Nanobody mutants against a Bacillota C_GCAxxG_C_C family protein

The starting design is a 122-residue nanobody, numbered sequentially along its chain, and its target is a C_GCAxxG_C_C family protein from Bacillota, possibly a single domain of it. All structures and binding effects here come from computation, and none has been measured.

Target: MTLSELAVQEYTNGFNCSESIIRASNDYYDLNLHEEDMKMMAGFGSGMYTGLTCGALSASIAALSKKIIETKAHDQLDEIRPLSQKVVASFNKKLGHTQCAQIKPKHYTKEHKCKETVRLAAQSLEEVLSQEL

Starting binder: EVQLQASGGGFVQPGGSLRLSCAASGAPVSDLTMGWFRQAPGKEREFVSAINGFVPGLHYYADSVKGRFTISRDNSKNTVYLQMNSLRAEDTATYYCAWWNFGDDDDDDIYWGQGTQVTVSS

Here is the predicted structure of the unmutated complex.
């Protein structure tokens, strides 16, 4: 299964967009996150429930961080900075926006909720990481 | 229950101005993300502008209206405004006020008011 397919599956099981991405990424990239670890993404749903940064984007950056960083970001700045910038840029190109308040009116439907946003966010993460690893 | 009442539409010549109003009841506008959408005949409804209810001063605009339209709110009147300047024929549409949620439930999170007609013609 692709990362997008896994993420949509988690979303369909009742997880929010942030939880869906981190859970799918954990399986897809073998991040070795435990259930307790992934709970910290719950509060990023719906742009931290204020319509700010999309939770799927936030979780994509969290997954990237877990995969790449060994100790701290400043020791791997030449790696984490450009990868984070590429993920955000790819997300913005696919969704048109990075904030939930602007994404939801365009991509949300009553029938499918934010599935499209979750799918495209996972595609952006997978595309960036496949180019580098 | 949040209810929205839009008004201020009308007929205007190109280059003119109009101000749309969206009065809210049932919740303070400072607690709502509210915005404006428009739909021209034969076209899909499109986003125009919004105010984020949780981040003071955070406003959004479609590229087609940036620099010409200004969204604002007046908490004392519980009303959101759309000031539309330098109007063009392409701005002709029915304008809808809406508010939306950032919950994690299964319910529909976008709630629409009634439309108000804006017609820009010579």
């Amino acid at each position: 299964m692709t990362l997008s397919e896994l993420a949509v599956q988690e979303y369909t099981n009742g997880f929010n967009c942030s939880e869906s991405i981190i859970r799918a990424s954990n399986d897809y990239y073998d991040l070795n996150l435990h259930e307790e670890d992934m709970k910290m993404m719950a509060g990023f749903g719906s742009g931290m429930y204020t319509g700010l940064t999309c939770g799927a984007l936030s979780a994509s950056i969290a997954a990237l961080s877990k995969k790449i960083i060994e100790t701290k970001a400043h020791d791997q700045l030449d790696e984490i900075r450009p990868l984070s910038q590429k993920v955000v840029a790819s997300f913005n190109k696919k969704l048109g926006h990075t904030q939930c308040a602007q994404i939801k009116p365009k991509h949300y439907t009553k029938e499918h909720k934010c599935k499209e946003t979750v799918r495209l966010a996972a595609q952006s993460l997978e595309e960036v990481l496949s180019q580098e690893l | 229950e949040v209810q929205l009442q839009a008004s201020g539409g009308g007929f205007v010549q190109p280059g003119g101005s109009l101000r749309l109003s969206c009065a809210a009841s049932g919740a303070p506008v400072s607690d709502l993300t509210m915005g404006w959408f428009r739909q021209a005949p034969g076209k899909e409804r499109e986003f125009v502008s919004a105010i984020n209810g949780f981040v003071p001063g955070l406003h959004y605009y479609a590229d087609s209206v940036k620099g010409r339209f200004t969204i604002s709110r007046d908490n004392s009147k519980n009303t959101v405004y759309l000031q539309m300047n330098s109007l063009r024929a392409e701005d002709t549409a029915t304008y809808y006020c809406a508010w939306w949620n950032f919950g994690d439930d299964d319910d529909d999170d976008i709630y629409w008011g009634q439309g108000t007609q804006v017609t820009v013609s010579s």

Binder F102, in CDR3, sits among target Y49, T50, G51, C100 and A101, with a backbone hydrogen bond to target S46. In CDR2, N52 hydrogen-bonds to the backbone of target T50, F54 rests against that threonine, and V55 meets target L52. Framework F37 and Y60 join CDR3 W100 along a short target helix, while the aspartate-rich remainder of CDR3 approaches target Y49, K104, Y108 and K110. Each mutant is built from and compared with the best design so far, the incumbent.

Mutant 1. The binder receives N52→T, F54→H, N101→D and I110→M, and the predicted outcome is a steep decline in binding. The mutations alter both CDR2 contacts with target T50, the residue whose backbone bonds to target K104, and the isoleucine against target Y108. The mutant cannot be placed reliably on the target, so the cause stays unresolved. The starting design remains the incumbent.

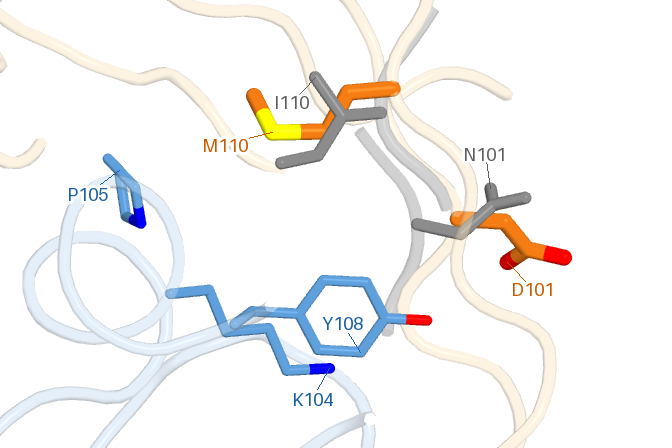
Binder I110→M and N101→D with target K104, P105 and Y108, showing old side chains in gray, new ones in orange and target residues in blue. These views use one predicted model apiece and draw its polar contacts as dashes; the text goes by what most predictions agree on, which may be fewer bonds.

Mutant 2. Next come N52→H, F102→Q and D106→Y in the binder. Predicted call: greatly reduced binding. Glutamine puts a polar amide where the phenyl ring lay among the target's loop and helix residues, and histidine may not reproduce the N52 hydrogen bond. D106 only grazed target K113. With no dependable model of the complex, these explanations are tentative, and the mutant is dropped.

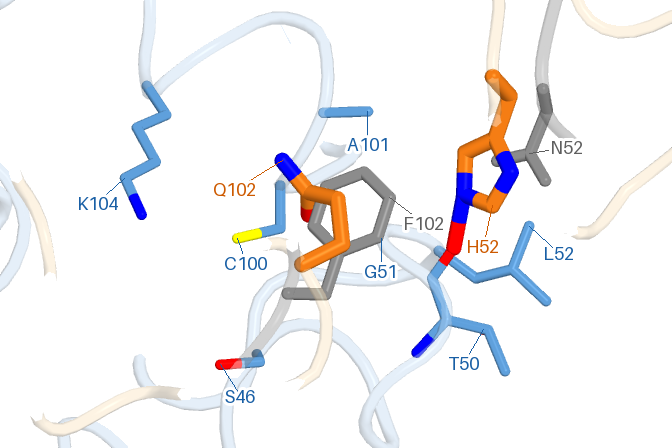
Binder F102→Q and N52→H near target S46, T50, G51 and A101.

Mutant 3. Together, N52→S, V55→L, F102→I and D107→T are predicted to weaken binding severely. Isoleucine is hydrophobic but lacks the flat face of binder F102, and serine has less reach than N52. The residues meeting target L52 and Y108 also change. Placement is again too uncertain to read new contacts, and the incumbent stands.

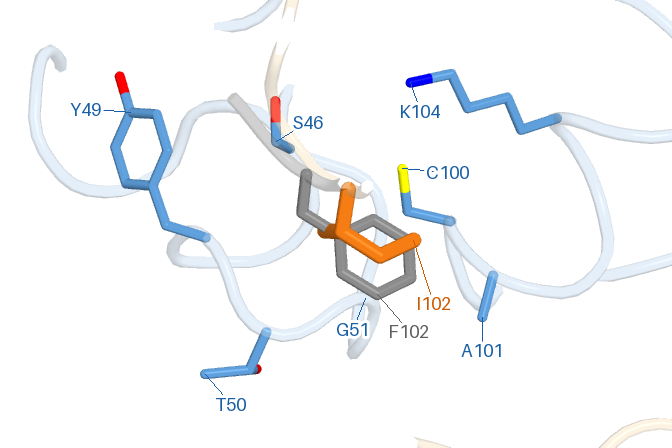
Binder F102→I beside target Y49, T50, G51, C100 and A101.

Mutant 4. When P28→T, M34→L, D104→T and D109→Y are applied, binding should strengthen. Binder position 109 trades a salt bridge with target K104 for ring contact with target Y108, and binder W100 adds packing against target A101. This plausibly outweighs losing the contact of binder 104 with target Y49 and the backbone bond from binder N101 to target K104. The two CDR1 positions stay off the target, though they could act indirectly. All four mutations enter the incumbent.

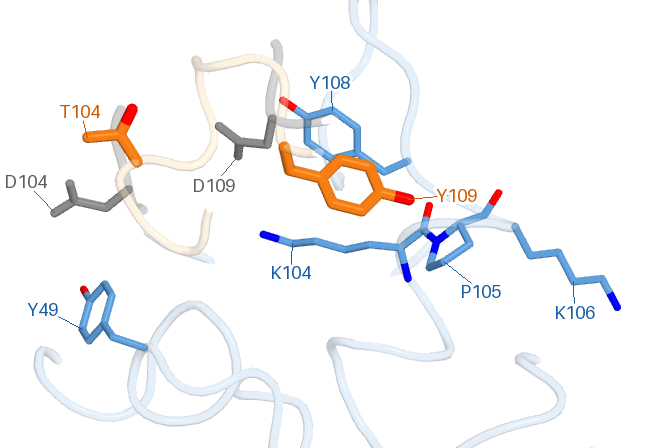
Binder D109→Y and D104→T with target Y49, K104, P105 and Y108.

Mutant 5. Evaluating V55→I, G103→Q, Y109→D and I110→D suggests poorer binding. Binder Y109 and I110 lay against target Y108 and P105, respectively, and neither aspartate holds a steady contact. I55 still meets target L52, and Q103 only brushes target Y49. A new hydrogen bond from binder D105 to target S46 apparently cannot offset the lost packing. Mutant 4 stays the incumbent.

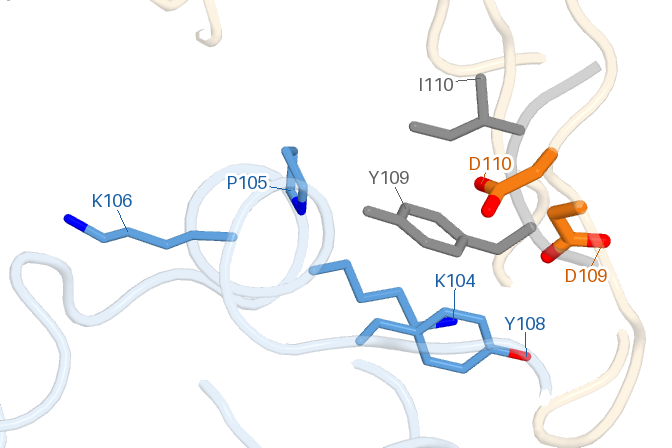
Binder Y109→D and I110→D near target K104, P105 and Y108.

Mutant 6. Introducing W100→F, F102→Y, D107→E and Y109→D is expected to lower binding. Binder F100 lacks the indole NH, loses the hydrogen bond to target A101 and only skims target P105. E107 loses the backbone bond to target Y108. However, Y102 keeps the phenylalanine's contacts, and D109 both touches target Y108 and regains the salt bridge to target K104, so the contacts give a mixed account. Nothing is kept.

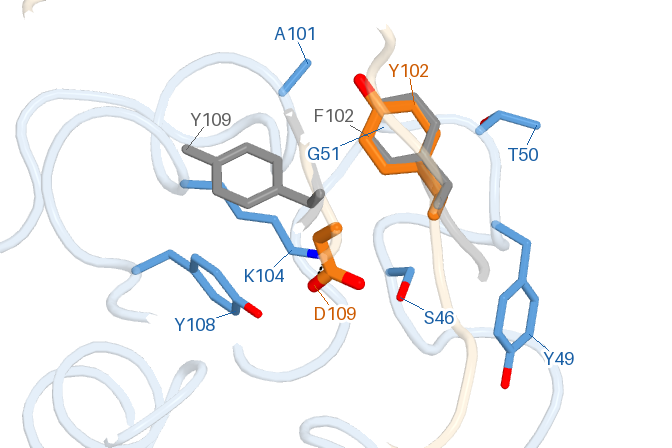
Binder F102→Y and Y109→D with target Y49, T50, G51, K104 and Y108.

Mutant 7. The mutations are G53→A, W100→L and T104→S, and the predicted outcome is an improvement in binding. Binder L100 gives up the tryptophan's hydrogen bond to target A101 and its packing there and on target P105. Positions 53 and 104 make no lasting contact before or after. These contacts do not explain the gain, though CDR3 may settle differently, since binder Y109 now spans target K104, P105 and Y108. This mutant becomes the incumbent.

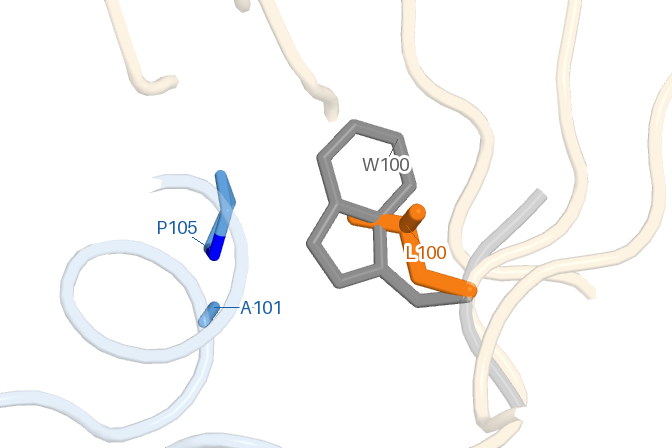
Binder W100→L near target A101 and P105.

Mutant 8. Now F54→H, F102→Q, D107→Q and Y109→W. Predicted call: much weaker binding. Binder H54 still meets target T50, but Q102 retreats to that threonine alone, and W109 retains only target P105. Binder D108 also loses its salt bridge to target K110. New hydrogen bonds form to target C17, T50 and Y108, but seem a poor exchange for broad ring contact. Mutant 7 remains the incumbent.

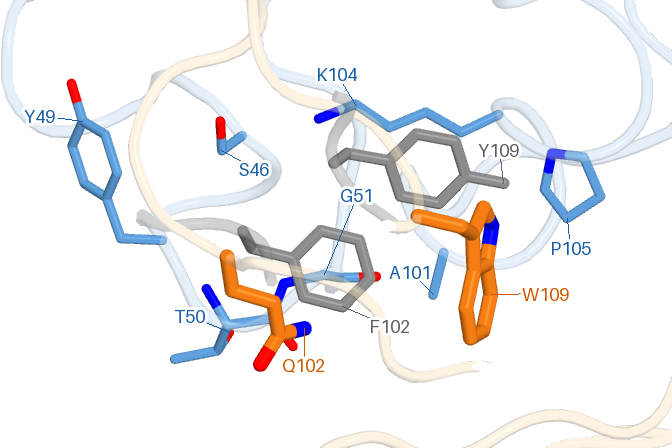
Binder F102→Q and Y109→W with target Y49, T50, G51, K104 and P105.

Mutant 9. In combination, V55→I, F102→M, D107→E and D108→P weaken predicted binding. Flexible binder M102 covers target T50, G51 and A101 but misses Y49, C100 and K104. Proline cannot keep the salt bridge to target K110, while positions 55 and 107 change little. Both losses probably contribute, despite a new salt bridge from binder D105 to target K104. The mutant is set aside.

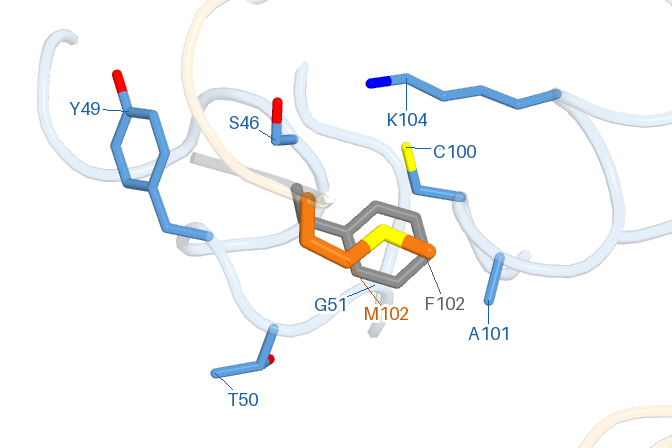
Binder F102→M among target Y49, T50, G51, C100 and A101.

Mutant 10. With L32→M, V55→I, Y109→D and I110→D applied, binding should weaken sharply. Binder D109 and D110 form salt bridges with target K110 and K104, respectively, but the tyrosine's packing disappears, as does the salt bridge of binder D108. Exposed ion pairs may be worth less than a ring lying across this surface. M32 stays clear of the target and I55 keeps target L52. The incumbent holds.

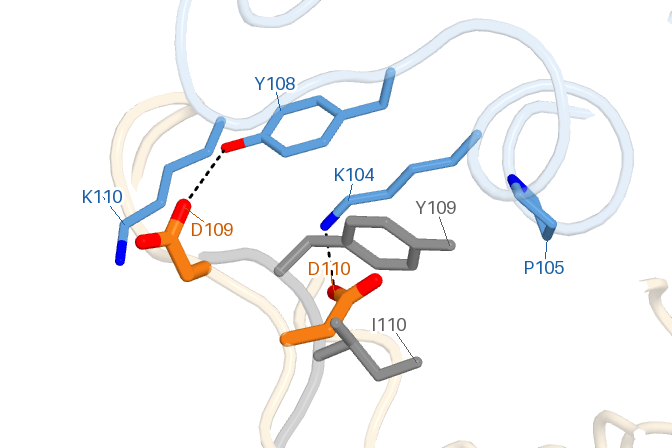
Binder Y109→D and I110→D with target K104, P105, Y108 and K110.

Mutant 11. Modelling N52→W, F102→T and Y109→W suggests far poorer binding. A bulky indole replaces the binder amide bonded to target T50, a small side chain replaces F102, and the ring over target P105 and Y108 grows. No trustworthy arrangement emerges to separate these effects, and none of the mutations is retained.

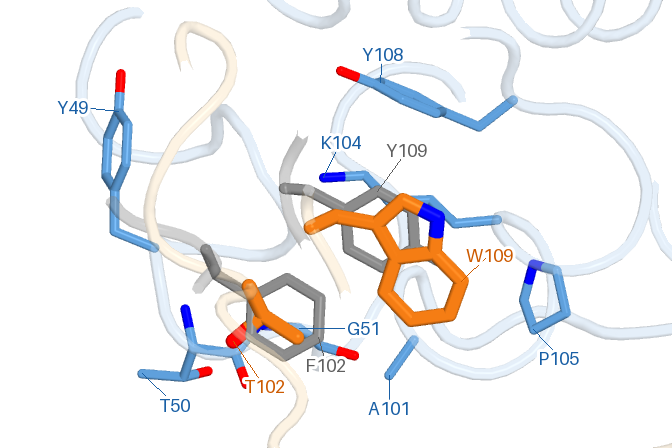
Binder F102→T and Y109→W near target Y49, T50, K104, P105 and Y108.

Mutant 12. Introducing F54→L, F102→P, D107→T and Y109→K is expected to lower binding drastically. Three of the binder's interface rings go at once. Proline also constrains the CDR3 backbone, and lysine brings positive charge toward target K104. Any of these could matter, but the modelled complex is too uncertain to say which. The incumbent is unchanged.

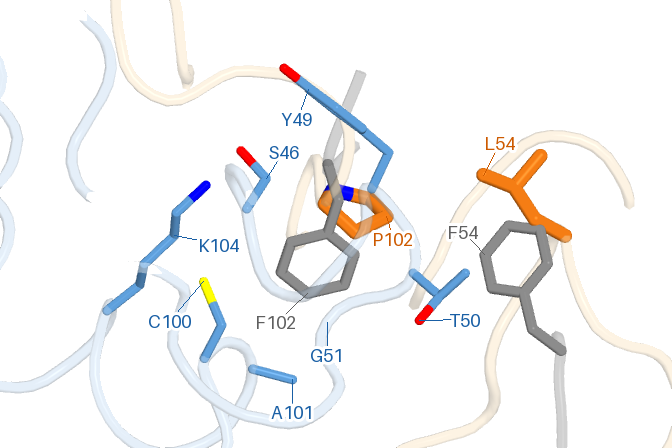
Binder F102→P and F54→L near target Y49, T50, G51 and A101.

Mutant 13. The binder takes F54→Y, F102→T and D107→I, and the predicted outcome is a decline in binding. Y54 preserves contact with target T50, and position 107 remains marginal. T102 reaches only target T50 and G51, leaving Y49 and the helix, which makes the missing ring the likeliest cause. Mutant 7 carries on.

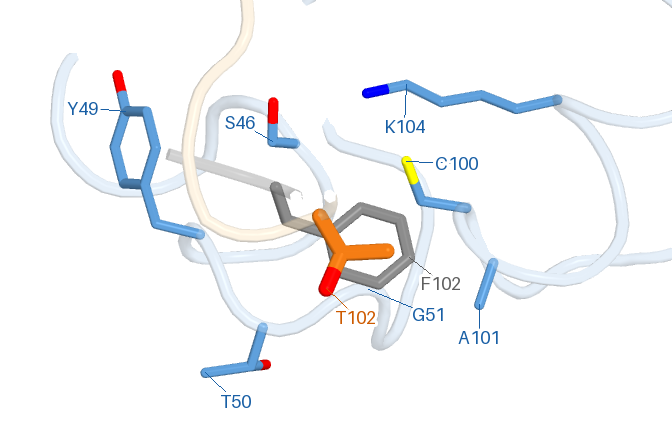
Binder F102→T beside target Y49, T50, G51, C100 and A101.

Mutant 14. Next are T28→P, G103→S, S104→D and D105→E. Predicted call: enhanced binding. Positions 28 and 104 return to their starting residues, and binder D104 again leans on target Y49. S103 only grazes that tyrosine, while P28 and E105 have no stable contact. The restored packing may help, but binder F102 loses target K104 and binder D108 loses its salt bridge, so the explanation is incomplete. This is the new incumbent.

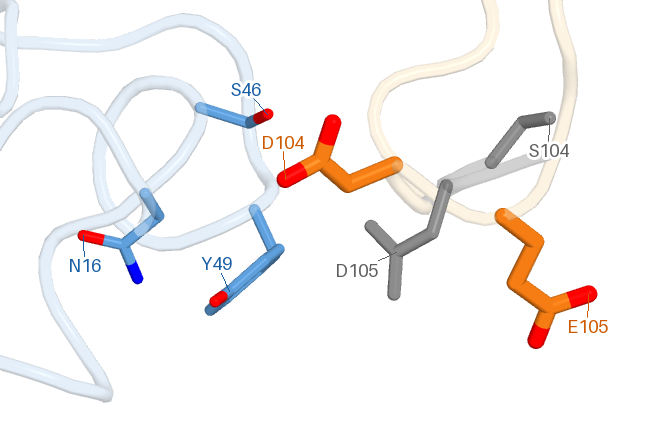
Binder D105→E and S104→D near target N16, S46 and Y49.

Mutant 15. Together, F102→L, D106→G, D107→E and D108→E weaken predicted binding greatly. Binder L102 keeps target T50 and G51 and makes a backbone bond to target S46, but loses Y49, C100 and A101. Binder residues 106 to 108 all let go of the target, removing contacts with its Y108 and K110. Glutamate preserves charge, so side-chain length or loop shape may matter here. Mutant 14 stays.

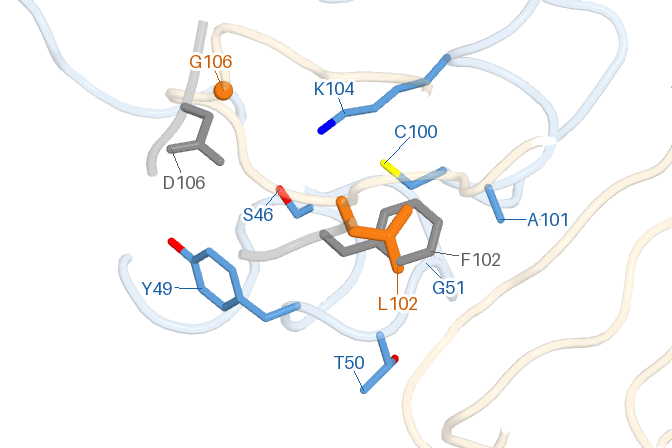
Binder F102→L and D106→G with target S46, Y49, T50, G51 and A101.

The best design overall is mutant 14, predicted to bind far better than the start, with a confidently modelled interface. Its net mutations are M34→L, G53→A, W100→L, G103→S, D105→E and D109→Y.

Final binder: EVQLQASGGGFVQPGGSLRLSCAASGAPVSDLTLGWFRQAPGKEREFVSAINAFVPGLHYYADSVKGRFTISRDNSKNTVYLQMNSLRAEDTATYYCAWLNFSDEDDDYIYWGQGTQVTVSS

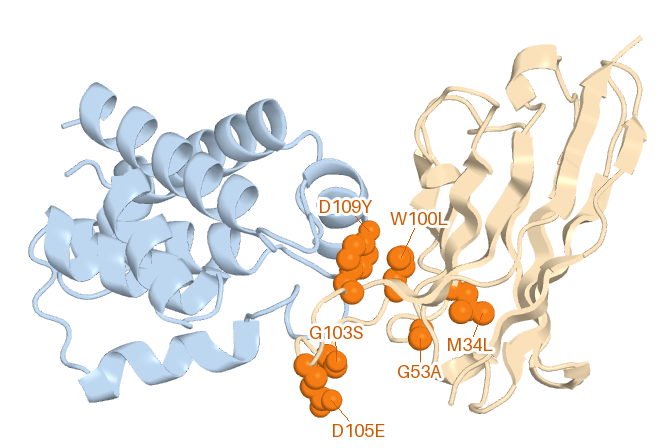
The final complex, with the target pale blue, the binder pale orange and side chains that differ from the start as orange spheres.

The predictions favor two aromatic anchors in the binder's CDR3: F102 between the target's Y49–G51 loop and its C100 and A101, and Y109 across target K104, P105 and Y108. Every mutant replacing either fares worse, although always with other mutations present. At 102, only tyrosine preserves comparable contacts. At 109, salt bridges appear not to substitute for the ring, and tryptophan covers less where it can be modelled.

Around these anchors, the favored binder keeps N52 bonded to the backbone of target T50, F54 against that threonine and V55 against target L52. Framework F37 and F47 cover target P105, and Y60 hydrogen-bonds to target Q99. Short acidic side chains serve at binder 104, beside target Y49, and at 107 and 108, near target K110, while tryptophan at binder 100 is dispensable. The predictions argue against non-aromatic residues at binder 102, against replacing N52, and against trading ring packing for extra aspartates simply because the target offers lysines.